# Mutating a minibinder against a hemerythrin-like protein

The target was a hemerythrin-like domain-containing protein from Bacilli, of which this sequence may be one domain: MSGPSLRRADSHSLIHEAALEEARELTELLERSLCRGERDKAQGIAWIAVEHWESRTLQHAQSEEEGLYLEAVELKPQLRDVITALTRDHNLMRELAAEIKERLERGEMDEQVLQRFQALILIDQIHNRDEEEMVEKELEERRHGAVSGPKVDGPAAG

The site lay on its helices, where hydrophobic side chains mingled with charged ones.

The starting design was a 68-residue minibinder: MKYRKKFSNEDLRELARIFLKPYRIYTERRGESGELRRVKERLEKAVREGDDEAFLEAYREAYRLIYQ

Folding the sequences together gives this model.
């Protein structure tokens, strides 16, 4: 029985990529607004973007730390160092989002705020790639190596 | 300040297009509740009316419903 669980994993990956793309588009709009001297617009966009990061980052990071990461280390203790590094990424993202929010609360909307949004995007991109390659792939290999169950559940994928 | 419009009508349309992409992805996978649809409709109405505050309120609510 591998149907719903596999589809949920694919759906979560697509939602995460869509959320990162939304963050990229908001940040590009922010950059253009700054270049045009449109400070009120830039400030509004920045508040939308930081709220997006905080809600997504906090929920996603917490869920992984409480679920996937614990399960990965229990199944493969040699992943502990990788999981520590991935958790560090989450903490960096929390720090950047908090600093952006503090600056915006002081009325600051400048290149320093933009730079931190760009860093969030790069950190999240690298983090998601590492997580897929170092954790999800390893867990996939354990399922295939431990159990040789039916492999015909996805004939359309071929 | 609070009374000054931050976004032109064109800006609101661009922000709405940015939002609607993840909205479609989410609803195709998880379904569209009546509550989420009504919030999307409020967001679209805010765009037509050029209402920044209504837009931001709808955006925040839709986002929380998507990621709850």
């Amino acid at each position: 029985m591998s149907g719903p669980s596999l589809r949920r994993a694919d759906s979560h990956s697509l939602i995460h990529e869509a959320a990162l793309e939304e963050a990229r588009e908001l940040t590009e709009l922010l950059e253009r607004s700054l270049c045009r001297g449109e400070r009120d617009k830039a400030q509004g966009i920045a508040w939308i973007a930081v709220e997006h990061w905080e809600s997504r980052t906090l929920q996603h990071a917490q869920s992984e730390e409480e679920g996937l990461y614990l399960e990965a280390v229990e199944l493969k203790p040699q992943l502990r160092d990788v999981i520590t590094a991935l958790t560090r990424d989450h903490n960096l993202m929390r720090e950047l989002a908090a600093e952006i929010k503090e600056r915006l609360e002081r009325g600051e909307m400048d290149e320093q705020v933009l730079q931190r949004f760009q860093a969030l995007i790069l950190i999240d991109q690298i983090h998601n790639r590492d997580e897929e390659e170092m954790v999800e792939k390893e867990l996939e290999e354990r399922r295939h190596g431990a159990v040789s169950g039916p492999k015909v559940d996805g004939p359309a994928a071929g | 300040m609070k009374y000054r419009k931050k976004f032109s009508n064109e800006d609101l349309r661009e922000l709405a297009r940015i939002f609607l992409k993840p909205y479609r992805i989410y609803t195709e996978r998880r379904g569209e509740s009546g509550e989420l649809r009504r919030v999307k409709e409020r967001l679209e109405k805010a765009v037509r009316e050029g209402d920044d505050e209504a837009f931001l309120e709808a955006y925040r609510e839709a986002y929380r419903l998507i990621y709850q």

The binder's N-terminal loop lay against target Asp40 and Lys41, its helix 1 ran from target Arg32 to Ser11, and its helix 3 reached target Ile48, Glu51 and His52. All structures and binding effects here were computed, and none was measured. Each variant was made from, and compared with, the best design so far, called the template.

## K6N, D11E, P22F and Y67F

Binder Lys6 touched target Asp40, Asp11 paired with target Lys41, Pro22 met target Glu22, and Tyr67 covered target Ile15 and Ala19. Predicted binding after these mutations was reduced, so the template was kept.

Asn6 lost its contact and Phe67 exchanged target Ala19 for Arg56, while Glu11 kept the salt bridge and Phe22 reached target Ile15, Ala18 and Ala19. The losses may have outweighed this new packing.

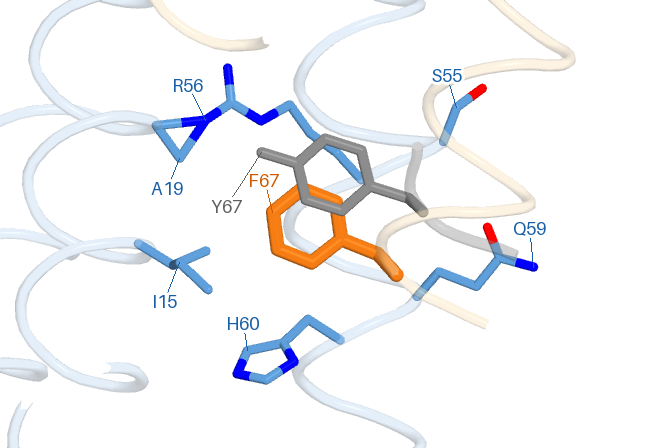
Y67F near target Ile15, Ala19 and Arg56, with the old side chain gray, the new one orange and target residues blue. Dashes in these pictures mark polar contacts in a single prediction; the text follows the consensus of the predictions, so the two can differ.

## F7L, P22A, R30L and R60E

Loop residue Phe7 rested on target Lys41 and Gly44, Pro22 met target Glu22, and Arg60 paired with target Glu51; Arg30 had no steady partner. Against the template, the variant was predicted to be far worse.

It could not be placed reliably on the target. Turning an attraction to target Glu51 into a repulsion was one plausible cause.

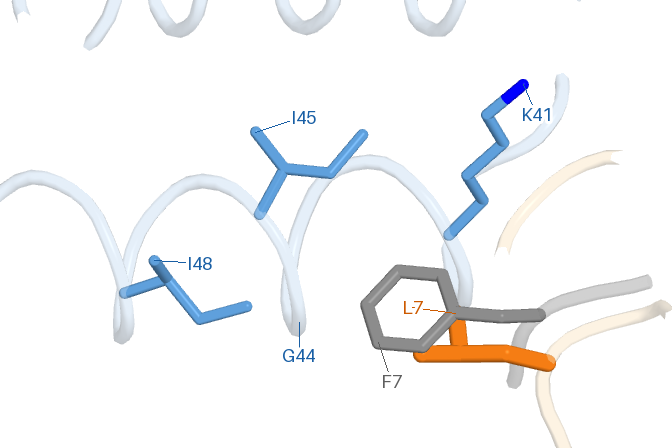
F7L beside target Lys41, Gly44 and Ile45.

## K6E, F7I, E14D and L15E

Lys6 and Phe7 made the loop's contacts. In helix 1, Glu14 paired with target Arg32, and Leu15 lay against target Leu29 and Ile48. After these mutations, the binder showed a large loss in predicted affinity.

No dependable complex emerged. A carboxylate at position 15 probably suited its hydrophobic surroundings poorly, although the other mutations may have contributed.

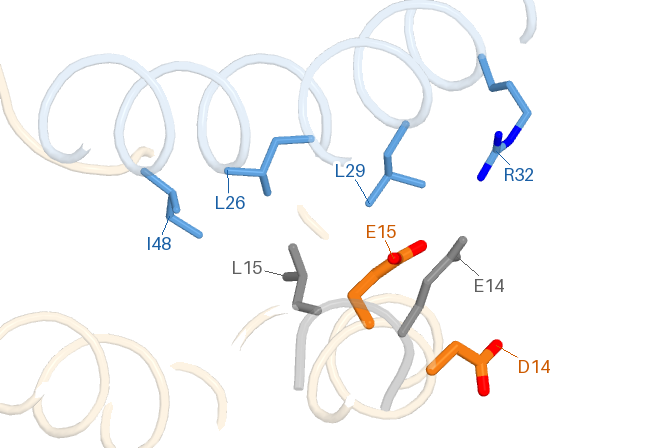
L15E and E14D, superimposed on the template's pose, near target Leu29, Arg32 and Ile48.

## F7L, L15V, R30Q and Y67F

Phe7 touched target Lys41 and Gly44, Leu15 target Leu29 and Ile48, and Tyr67 target Ile15 and Ala19; Arg30 was unengaged. Under these mutations, the modelled interface became weaker.

Leu7 kept both contacts, Gln30 grazed target Ser11, and Phe67 traded target Ile15 for Arg56. Val15 lost target Leu29, suggesting that valine was too short to span the patch.

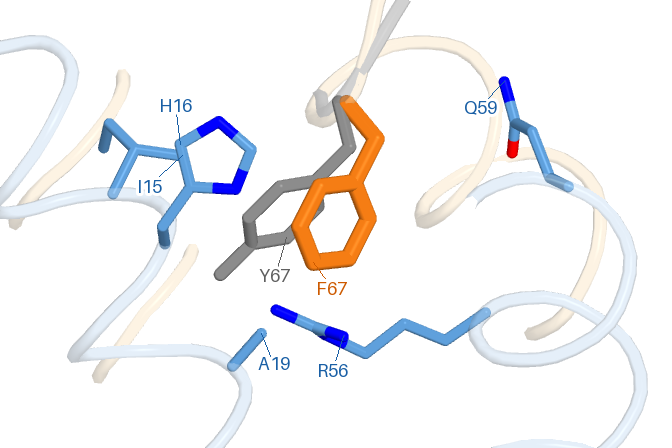
Y67F near target Ile15, Ala19 and Arg56, with the old binder superimposed on the new pose.

## I18N, P22Y, R30Y and R60K

Ile18 in helix 1 lay across target Glu22, Glu25 and Leu26. Pro22 also met target Glu22, Arg60 paired with target Glu51, and Arg30 was free. The predicted effect was strongly unfavorable for binding.

The binder's position became uncertain. Polar asparagine may have undone the packing at position 18, but its share could not be separated.

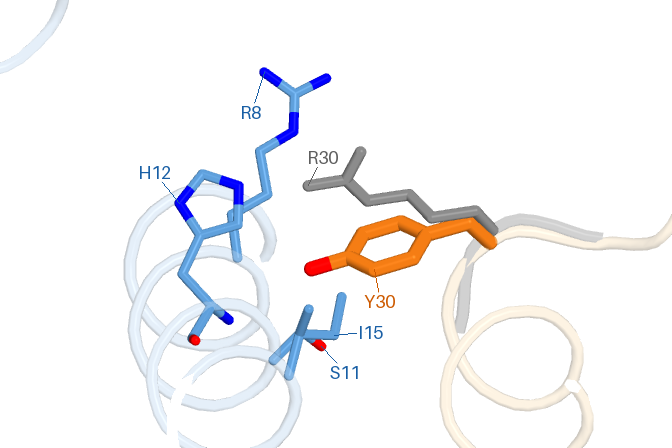
R30Y, overlaid on the template's pose, near target Ser11, His12 and Ile15.

## E14I

Glu14 leaned on target Leu29 while forming a salt bridge with target Arg32. Introducing isoleucine gave a steep decline in predicted binding.

No reliable arrangement was found. Isoleucine cannot pair with arginine, so the salt bridge probably mattered more than added hydrophobicity beside target Leu29.

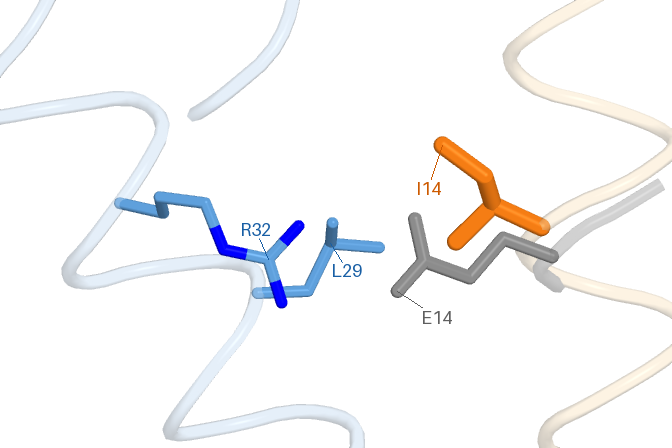
E14I beside target Leu29 and Arg32.

## F7T, E14W, L15K and I18R

Phe7 rested on target Lys41 and Gly44, while Glu14, Leu15 and Ile18 covered the patch around target Leu26, Leu29 and Ile48. Predicted binding after these mutations was greatly reduced.

The binder shifted. Lys15 paired with target Glu22 and Glu25, Arg18 with target Glu21 and Glu25, and Asp11 left target Lys41 for Arg32. Thr7 met target Arg36, and Trp14 target Glu25 and Leu29. The new salt bridges apparently could not replace the original packing.

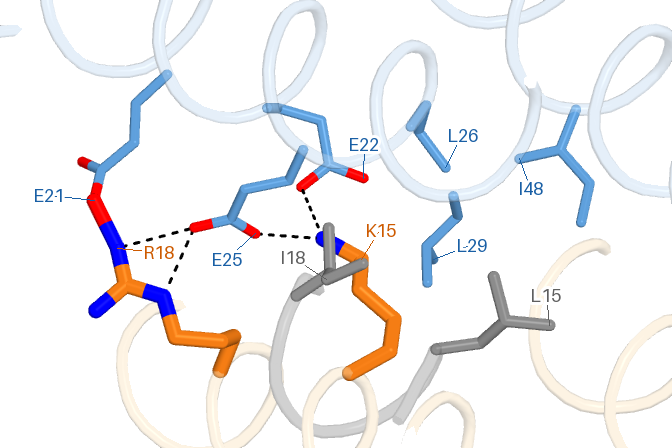
L15K and I18R among target Glu21, Glu22, Glu25 and Leu29.

## I18E

Ile18 contacted target Leu26 and the nearby Glu22 and Glu25. Compared with the template, this variant was computed to bind far worse.

It had no trustworthy pose. Glutamate probably both sacrificed hydrophobic packing and repelled the two target carboxylates.

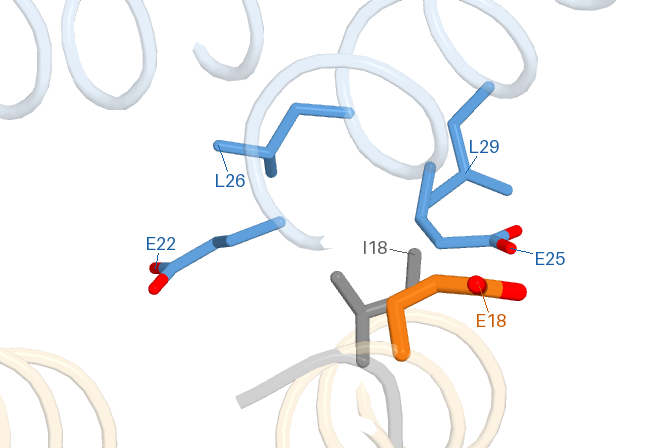
I18E facing target Glu22, Glu25 and Leu26.

## R29L

Arg29, late in helix 1, touched target Ser11. After R29L, the binder showed a gain in predicted affinity, and this variant became the template.

The leucine kept target Ser11 and added target Leu14, while binder Tyr26 settled against target Ile15. A nonpolar side chain seemed to match this hydrophobic stretch better than a charged one.

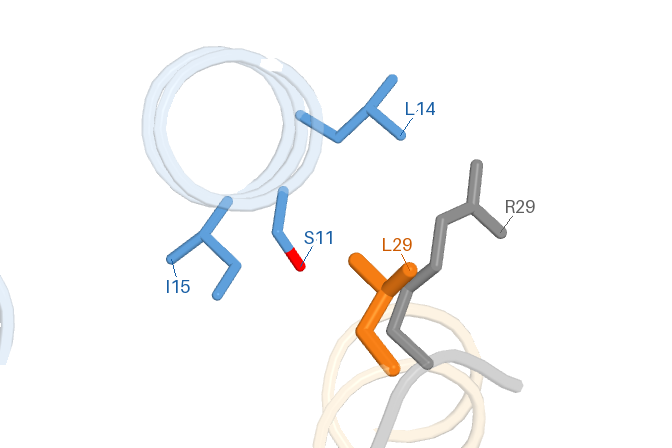
R29L beside target Ser11, Leu14 and Ile15.

## L15Y, I18R, K21R and I25F

In the new template, Leu15 touched target Leu29 and Ile48, Ile18 target Glu25 and Leu26, and Ile25 target Ala18; Lys21 paired with target Glu25. Under these mutations, the predicted interface became much weaker.

The complex could not be modelled confidently. Larger side chains all along one helical face may have prevented a close fit.

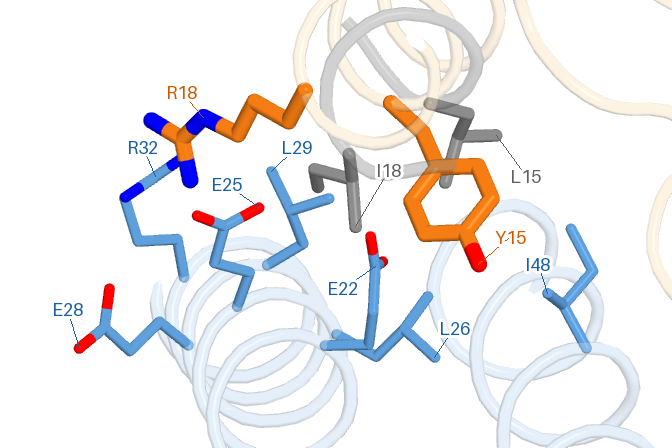
I18R and L15Y near target Glu25, Leu26, Leu29 and Ile48.

## K6F, I18E, P22E and I25M

Lys6 touched target Asp40, while Ile18, Pro22 and Ile25 tracked the target helix from Leu26 to Ala18. The computed effect on binding was highly unfavorable.

No reliable pose remained. I18E had been damaging alone, and another carboxylate near target Glu22 probably added repulsion.

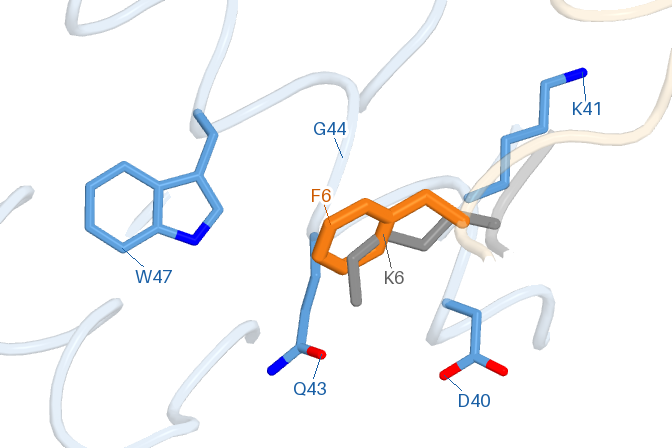
K6F near target Asp40, Lys41 and Trp47.

## D11Y, L29F, R30V and R60H

Asp11 and Arg60 formed salt bridges with target Lys41 and Glu51, respectively. Binder Leu29 touched target Ser11 and Leu14, and Arg30 now met target Ile15. Introducing these mutations brought a sharp decline in predicted binding.

The binder moved. Tyr11 spread across target Leu29, Lys41 and Ile45 and hydrogen-bonded to target Glu38, and Phe29 added target Asp10, but Val30 and His60 made only glancing contact. Losing both salt bridges may have cost more than the aromatic rings returned.

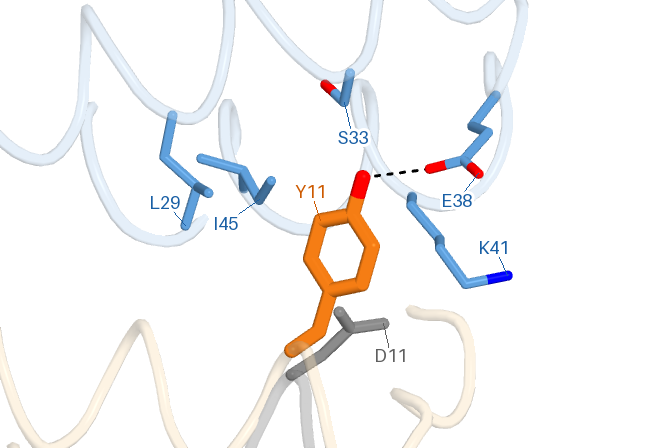
D11Y among target Leu29, Glu38, Lys41 and Ile45.

## L15W, P22M, L29H and R60H

Leu15 lay on target Leu29 and Ile48, Pro22 on target Ala18 and Glu22, and binder Leu29 on target Ser11 and Leu14; Arg60 paired with target Glu51. Relative to the template, predicted binding was far worse.

The binder's placement was unresolved. Crowding by tryptophan and loss of the salt bridge were both possible causes.

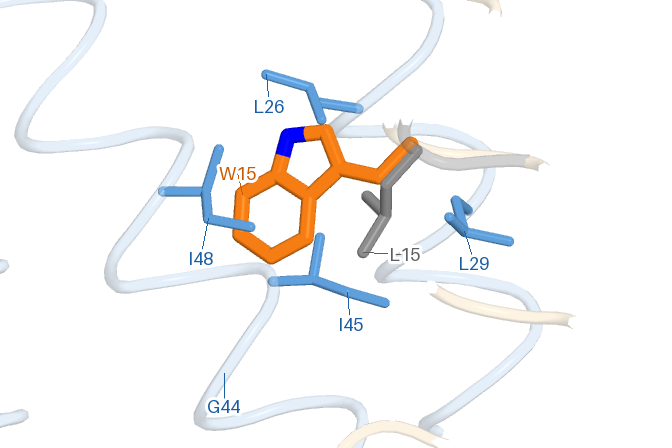
L15W, placed on the template's pose, near target Leu29, Ile45 and Ile48.

## L15K

Leu15 spanned target Leu29 and Ile48. Predicted binding after L15K alone was sharply reduced.

No convincing complex formed in the model. Burying a charge among hydrocarbons is costly, which probably explained this result and agreed with the earlier variants carrying lysine or glutamate here.

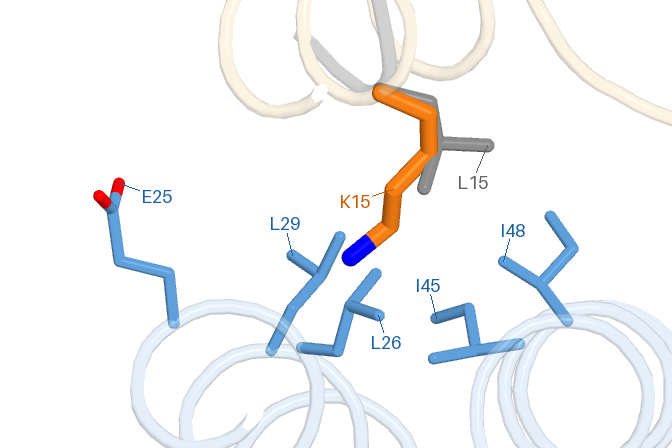
L15K, overlaid on the template's pose, near target Leu26, Leu29 and Ile48.

## K6V, R17E, R30Y and Y63R

Lys6 touched target Asp40, Arg30 met target Ile15, and Arg17 had no steady partner. Tyr63 in helix 3 hydrogen-bonded to target Glu22 and leaned on target Arg56. The variant was predicted to bind better than the template and replaced it.

Val6 kept the loop contact, Tyr30 covered target Pro4, Ser11 and Ile15, and Arg63 lay against target His52, while Glu17 stayed free. Phe7 also gained target Ile45, and Ile18 target Glu22. Broader packing and a positive charge near the site's glutamates may have helped, but no mutation was tested alone.

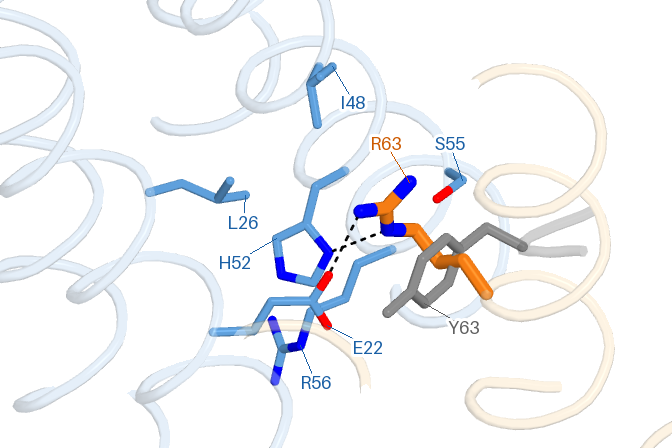
Y63R near target Glu22, His52 and Arg56.

## V39A

Val39 sat in helix 2 without steady target contact. After V39A, the binder showed about the same predicted affinity as the template, which was retained.

Ala39 was also away from the interface, the likely reason for the neutral result. A new contact between binder Tyr67 and target Arg56 brought no evident benefit.

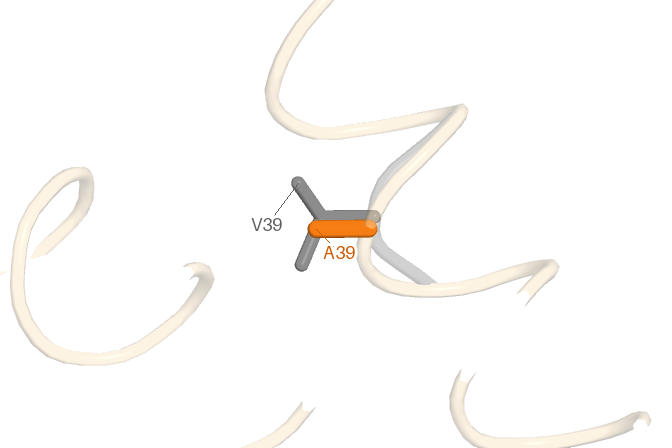
V39A, with no target residue near enough to draw.

## I25V, Y26R, G34P and A62G

Ile25 brushed target Leu14 and Ala18, and Tyr26 rested on target Pro4 and Ile15. Gly34 in helix 2 and Ala62 in helix 3 had no steady partners. Under these mutations, the modelled interface became stronger, and all four were carried forward.

Val25 fitted against target Ala18, but Arg26 only skimmed target Ile15, Ile18 lost target Glu22, and Pro34 and Gly62 remained unengaged. The contacts did not readily explain the gain.

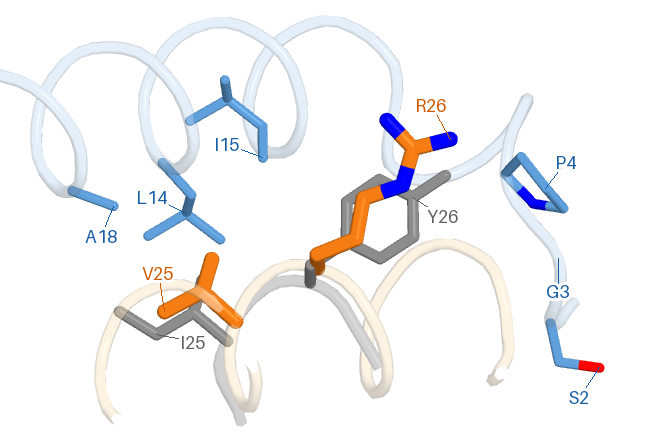
I25V and Y26R near target Pro4, Leu14, Ile15 and Ala18.

## P22N

Pro22 in helix 1 now touched target Ala18 and Glu22 only lightly. The predicted effect of P22N was unfavorable for binding, and the template was kept.

Asn22 contacted both residues and hydrogen-bonded to target Glu22. Ile18 gained target Glu22 and Leu29, while Glu14 lost the latter. Removing proline may have altered the helix's shape at a cost that the hydrogen bond did not repay.

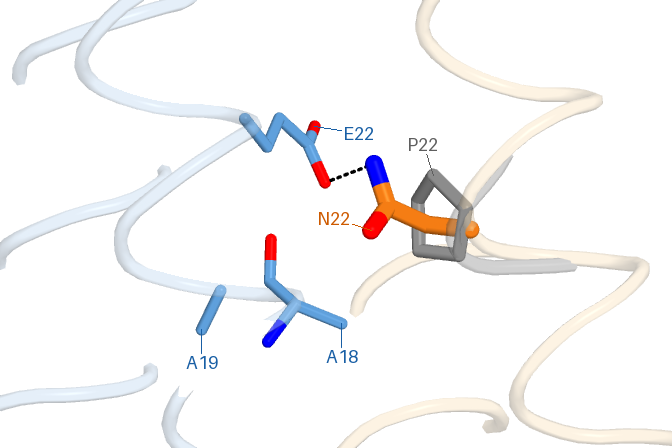
P22N beside target Ala18, Ala19 and Glu22.

## The final design and its interface

The best design combined K6V, R17E, I25V, Y26R, R29L, R30Y, G34P, A62G and Y63R. Its interface was confidently modelled, and it was predicted to bind far better than the starting design.

Final sequence: MKYRKVFSNEDLRELAEIFLKPYRVRTELYGESPELRRVKERLEKAVREGDDEAFLEAYREGRRLIYQ

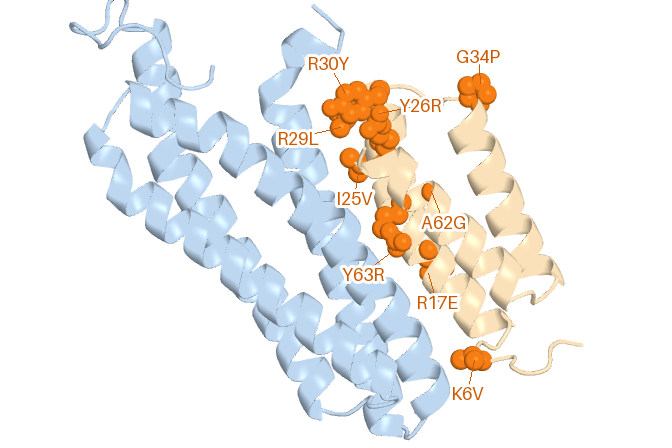
The whole final complex, with the target pale blue, the binder pale orange and side chains that differ from the start as orange spheres.

The predictions favored medium-sized aliphatic side chains at the center of the interface: Leu15 against target Leu29 and Ile48, and Ile18 against target Glu25 and Leu26. Complementary charges surrounded them, with binder Asp11, Glu14, Lys21 and Arg60 pairing with target Lys41, Arg32, Glu25 and Glu51, respectively. Of these four, only Glu14 was tested alone.

At one end of the site, leucine was favored over arginine at binder position 29, where it joined Val25 and Tyr30 in covering target Leu14, Ile15 and Ala18. At the other, aromatic Phe7 lay on target Lys41, Gly44 and Ile45. From helix 3, Leu56 and Tyr59 covered target Ile48, Arg63 met target Glu51 and His52, and Tyr59 and Tyr67 hydrogen-bonded to target Glu22.

The predictions argued most clearly against lysine at binder position 15, glutamate at 18, isoleucine at 14 and, less severely, asparagine at 22. Resizing Leu15 or replacing Phe7, Arg60 or Tyr67 was also disfavored, though only in combined mutations. New contacts that came at the expense of the central packing or its flanking salt bridges did not improve predicted binding.